# Editing a minibinder against a haloacid dehalogenase-like hydrolase

A phenylalanine sits on the target's first strand, with hydrophobic helix residues to one side and an aspartate nearby. This site belongs to a haloacid dehalogenase-like hydrolase from the FCB group.

Target sequence: MIYFGDGETDIPCMKMVKQNGGYSIAVYNPSKKGKKDIAKKLISEDRVNFVCSADYKKSSDIYEVVTTILQKIKRDYDFDTLLQKHKNLAK

Starting binder, 67 residues: RSARRMRAMQEAEAQRHKRGVEVIPLDPDDPDDVVTIVYVPGDVVVFSGVPEDDAREFAAYLRELIQ

Predicted complex (target, then binder):
């Protein structure tokens, strides 16, 4: 699961996402004072994986974070696929 | 409020094969307080406190990446 939230009311949900091996991203509006500081605190308290501004363009931090996550998931999937292939030799 | 959000996330995880977009209200007194759940191939993306239009736009982008 990939979870996007503004952080203040989402703490139990972000903890559950991290516990299940998912990824949580705190998104803040850079035009609103105080929202960035809240997001930074969540990082320092290890409650979210990433912090990004609310910019959804292809060159954004969100784009970089999400593509990195997907590449990791794909590599892990390919590794498990190879393991399963070798287990099937015993049949 | 927090319990409703957690339940919505748990139900979405259980329904990962589902398609489309689901909007779950968190506060009956505030119609803008919603969770948007986007089912993508192979995963679930959840937006809390994010405008629905932004969530839908980014979800379309993620679907292109995963294919």
């Amino acid at each position: 699961m990939i979870y996007f939230g503004d952080g203040e009311t989402d703490i139990p949900c972000m903890k559950m996402v991290k516990q299940n091996g998912g990824y949580s991203i705190a998104v803040y509006n850079p035009s609103k004072k105080g929202k960035k500081d809240i997001a930074k605190k969540l990082i320092s308290e290890d409650r979210v994986n990433f912090v990004c501004s609310a910019d959804y363009k292809k060159s954004s931090d969100i784009y970089e974070v999400v593509t990195t996550i997907l590449q990791k998931i794909k590599r892990d999937y390919d590794f498990d696929t190879l393991l399963q292939k070798h287990k099937n030799l015993a049949k | 409020r927090s319990a409703r959000r957690m339940r919505a996330m748990q139900e979405a995880e259980a329904q990962r094969h589902k398609r489309g977009v689901e909007v779950i209200p968190l506060d009956p007194d505030d119609p803008d307080d919603v969770v948007t759940i986007v089912y993508v191939p192979g995963d679930v993306v959840v937006f809390s406190g994010v405008p629905e239009d932004d969530a839908r736009e980014f979800a379309a982008y993620l679907r292109e990446l995963i294919q």

Every structure and effect described here is computed rather than measured.

Initially, the binder's third strand pairs with target I2 and F4. Its first helix lies against target D10, C13 and M16, and its second runs along target Y56, V66 and L70. All edits are to the binder, and each candidate is made from, and compared with, the best design so far.

## E13I/D54E/F58A

Q: What does E13I/D54E/F58A do to affinity?

A: It leaves predicted affinity about the same. In the second helix, A58 keeps target Y56 but loses the ring's contacts with I62 and V66, while E54 leaves Y56. In the first helix, I13 settles against target M1 and N20, perhaps compensating.

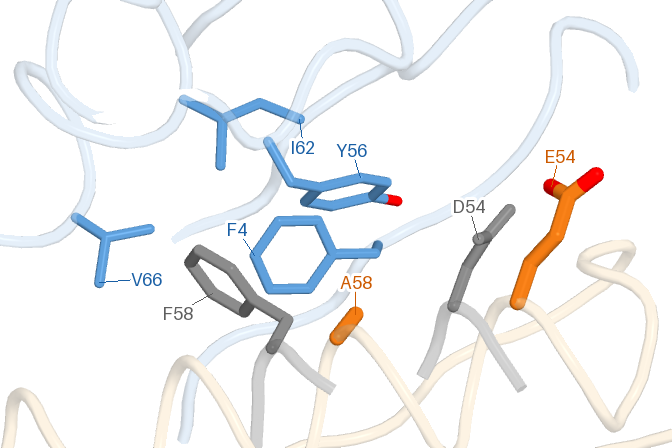
F58A and D54E, with old side chains gray, new ones orange, and target F4, Y56, I62 and V66 blue. Each close-up shows one of several predicted models, with close polar atoms joined by dashes; the text goes by what most predictions agree on, which may be fewer bonds.

## R5D/F47L

Q: Does R5D/F47L affect binding?

A: Not appreciably, in the prediction. The first helix's salt bridge to target D10 becomes a meeting of like charges, possibly offset by D5's hydrogen bond to target Y3. On the third strand, leucine preserves contact with target F4.

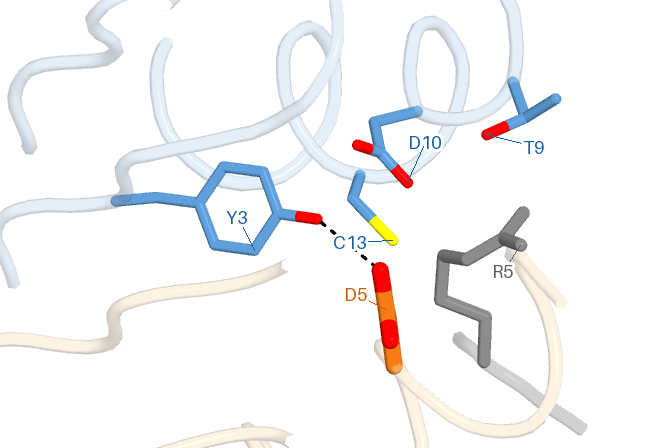
R5D beside target Y3, T9, D10 and C13.

## M9A

Q: Is the M9A candidate better, worse or equivalent?

A: Equivalent, as modelled. Shortening this first-helix side chain gives up target C13, M16 and V17 but retains M1 and Y3, so methionine's reach seems dispensable here.

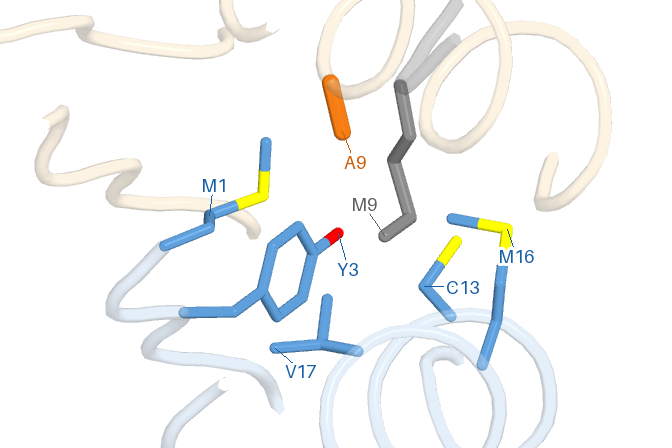
M9A with target M1, Y3, C13, M16 and V17.

## R5K

Q: What happens to affinity with R5K?

A: Little change is predicted. Lysine, positive like arginine, preserves both the salt bridge to target D10 and the contact with C13.

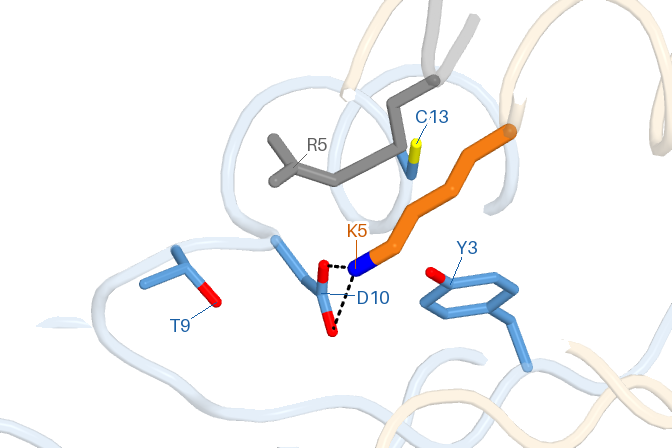
R5K near target Y3, T9, D10 and C13.

## E13R/D54N/Y61F

Q: Does E13R/D54N/Y61F change how well the binder binds?

A: It isn't predicted to. R13 rests more fully on target M1, and N54 still meets Y56. In the second helix, F61 keeps target Y63 but loses K58. The starting design remains the best so far.

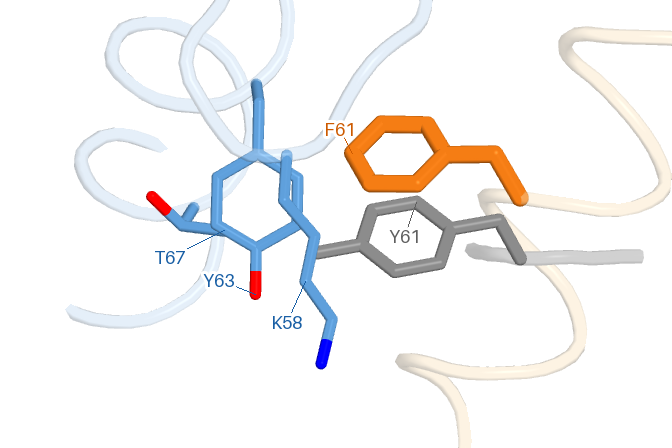
Y61F with target K58, Y63 and T67.

## V44N/V46N/L65T

Q: Does V44N/V46N/L65T make a better, worse or equivalent binder?

A: A worse one, by prediction. The valines made backbone hydrogen bonds to target I2 and F4, and second-helix L65 covered target T67 and L70. The new residues cannot be placed reliably, so their contacts are unknown. Asparagine may destabilize the strand, and threonine offers less hydrophobic surface.

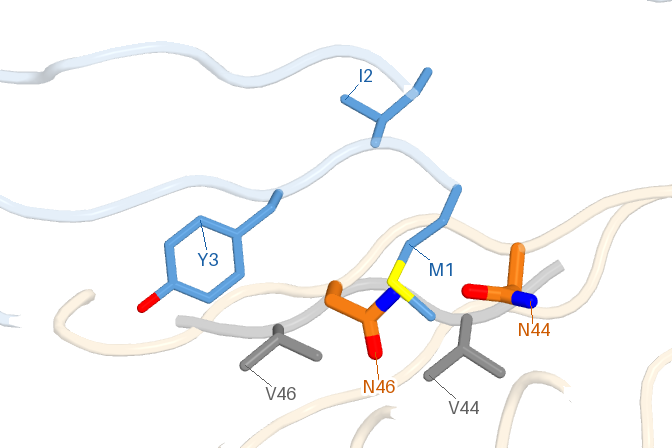
V44N and V46N with target M1, I2 and Y3.

## V45I

Q: What does V45I do to affinity?

A: It raises predicted affinity. On the third strand, valine touched only target F4, whereas isoleucine also reaches I2, L70 and I73. Its extra carbon probably fills hydrophobic space between the target's strand and helix. Binder V40 and P41 also gain target I73 and Y77, respectively. V45I is carried forward.

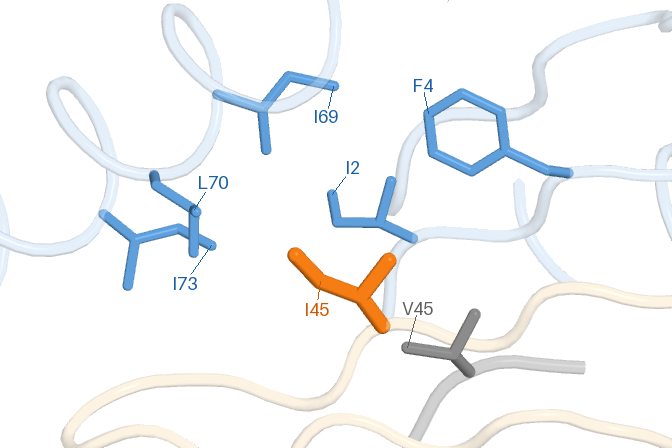
V45I among target I2, F4, I69, L70 and I73.

## I45T/F47S

Q: Does I45T/F47S affect binding?

A: It seems to: predicted binding weakens greatly. T45 loses target L70 and I73, and S47 loses V66, although both still touch F4. These smaller, polar side chains likely suit the hydrophobic surface poorly, but their effects cannot be separated.

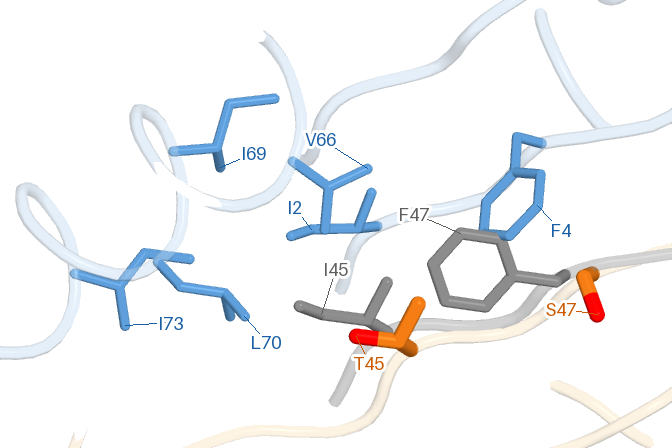
I45T and F47S with target I2, F4, V66, L70 and I73.

## M9A, with I45 present

Q: Is M9A now better, worse or equivalent?

A: Worse, as modelled. Alanine again gives up target C13 and M16, and this time binder I45 also loses target I73, while P41 loses Y77. The edit's cost apparently depends on the surrounding sequence.

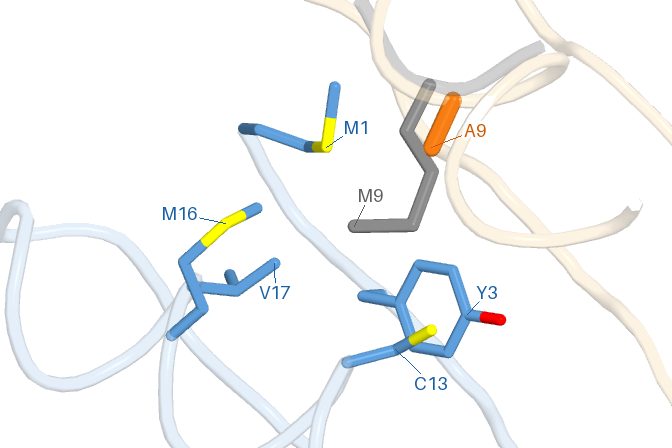
M9A beside target M1, Y3, C13, M16 and V17.

## P41L/S48K/Y61F

Q: What happens to affinity with P41L/S48K/Y61F?

A: It is predicted to fall. Loop residue 41 shifts from target Y77 to L70. On the third strand, K48 trades serine's hydrogen bonds to target Y3 and D10 for packing and a D10 salt bridge. F61 keeps tyrosine's partners. The new charge pair apparently cannot make up for the losses.

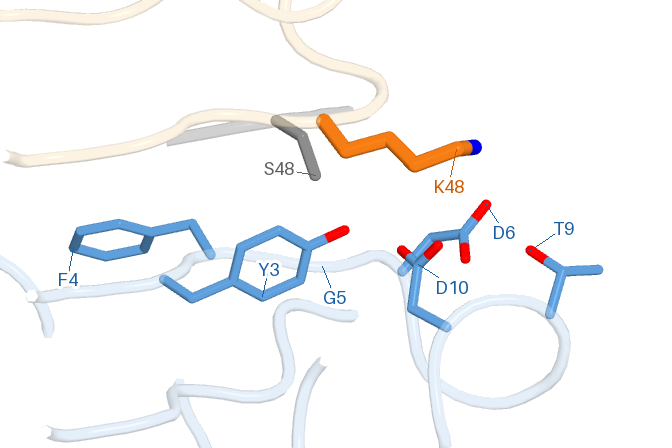
S48K near target Y3, F4, D6 and D10.

## A8V/M9A/V34T

Q: Does A8V/M9A/V34T influence binding?

A: It seems to: modelled binding improves. Position 8 in the first helix and position 34 in the second strand have no lasting target contact before or after, and A9 keeps only target M1 and Y3. The contacts don't explain the gain. All three edits are carried forward.

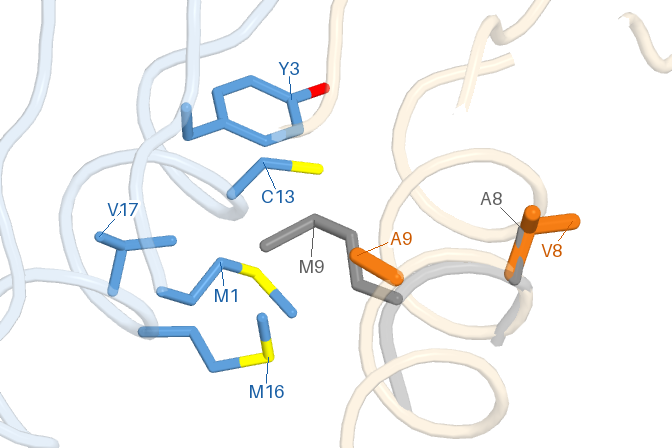
M9A and A8V with target M1, Y3, C13 and M16.

## Y61M/L65G

Q: Is Y61M/L65G better, worse or equivalent?

A: Worse, by prediction. M61 keeps target K58 and adds K57, but loses tyrosine's packing and hydrogen bond with Y63. G65 abandons target T67 and L70 and only grazes Y63. Glycine may also loosen the binder's second helix.

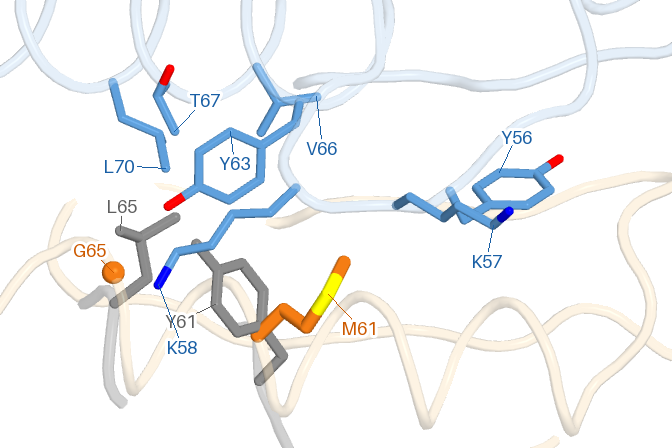
Y61M and L65G with target K57, K58, Y63, T67 and L70.

## E13N/S48F

Q: What does E13N/S48F do to affinity?

A: It sharply reduces predicted affinity. N13 still meets target M1. F48 keeps its backbone pairing with target F4 but lacks the hydroxyl for bonding to Y3 and D10. A bulky ring may fit this polar spot badly.

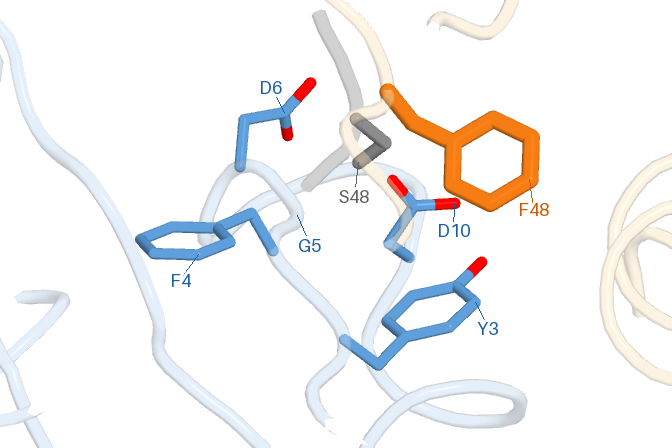
S48F beside target Y3, F4, G5, D6 and D10.

## A14E/E22R/P25Q

Q: Does A14E/E22R/P25Q affect binding?

A: It seems to: computed binding is far weaker. Position 14 in the first helix and positions 22 and 25 in the first strand never engage the target steadily. Yet binder V40 loses target L70 and I73, and P41 loses Y77, suggesting an indirect effect through the binder's fold.

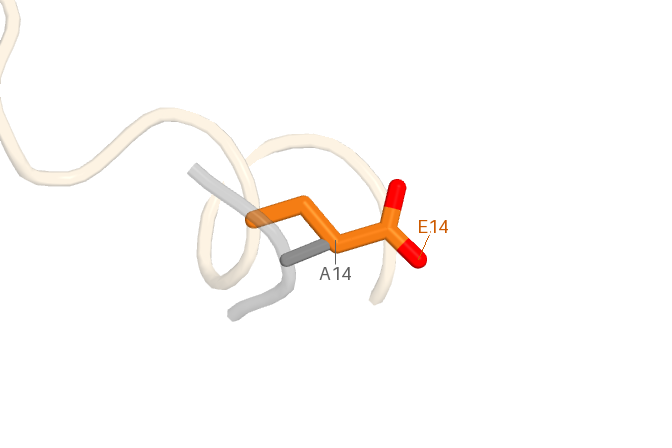
A14E, with no target residue close enough to draw.

## A14E/T36I

Q: Does A14E/T36I make a better, worse or equivalent binder?

A: A better one, as modelled. Neither position holds a target contact before or after, though binder R5 gains a hydrogen bond to target T9, and D54 meets Y56. Isoleucine might steady the second strand, but neither edit is tested alone. Both are carried forward.

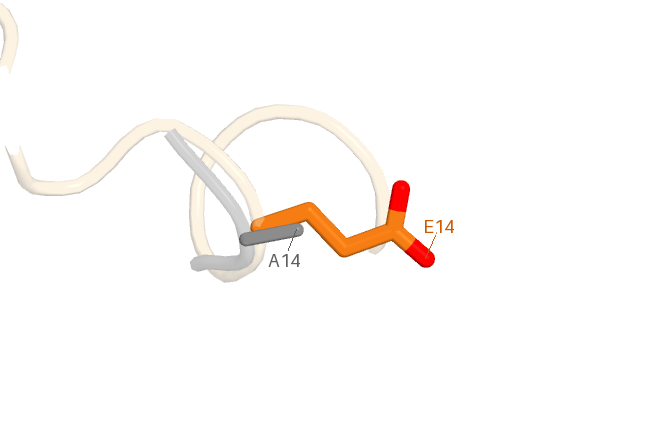
A14E, too far from the target for any of its residues to appear.

## R5L/F47I/Y61D

Q: What happens to affinity with R5L/F47I/Y61D?

A: It is predicted to drop steeply. L5 loses the bonds to target T9 and D10, although binder R1 takes them over. I47 keeps target F4 but loses V66, and D61 still touches K58. Since an earlier candidate tolerated R5D, losing that arginine may not be the main cause.

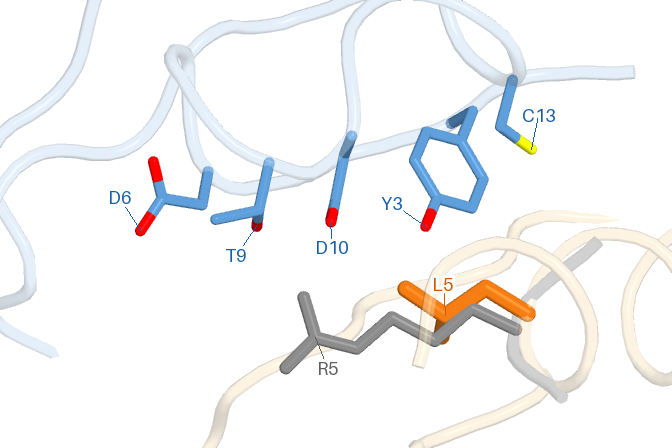
R5L near target Y3, D6, T9, D10 and C13.

## The final design

The best design overall comes from the A14E/T36I candidate. It carries A8V/M9A/A14E/V34T/T36I/V45I and is predicted to bind far better than the start.

Final sequence: RSARRMRVAQEAEEQRHKRGVEVIPLDPDDPDDTVIIVYVPGDVIVFSGVPEDDAREFAAYLRELIQ

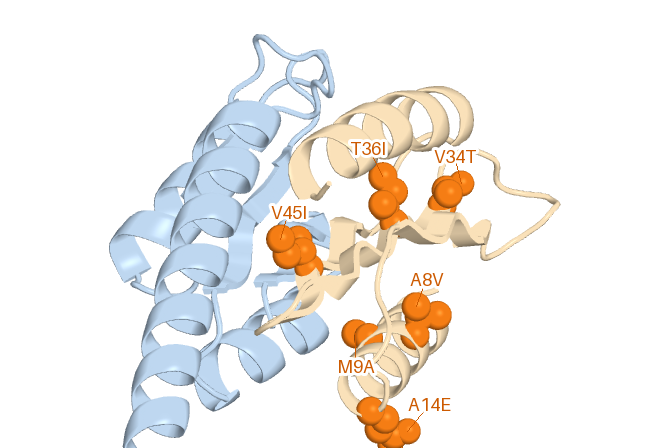
The final complex, with the target pale blue, the binder pale orange and side chains that differ from the start as orange spheres.

## What this target wants

The predictions favor a binder strand whose backbone, at positions 44, 46 and 48, pairs with target I2 and F4, and whose hydrophobic side chains reach the neighboring target helix. Binder I45, touching target L70 and I73, has the clearest support. F47 covers target F4 and V66, while small, polar S48 suits the spot beside target Y3 and D10.

On the flanks, the favored design places hydrophobic V40, P41 and L65 against target L70, I73 and Y77, and a positive residue at position 5 near target D10, though that charge is not always needed. Binder positions outside the interface also appear to matter, and alanine at 9 fares differently depending on context.

The predictions argue against polar replacements at binder positions 44 to 47, large side chains at 48, and threonine or glycine at 65, although each warning rests on combined edits.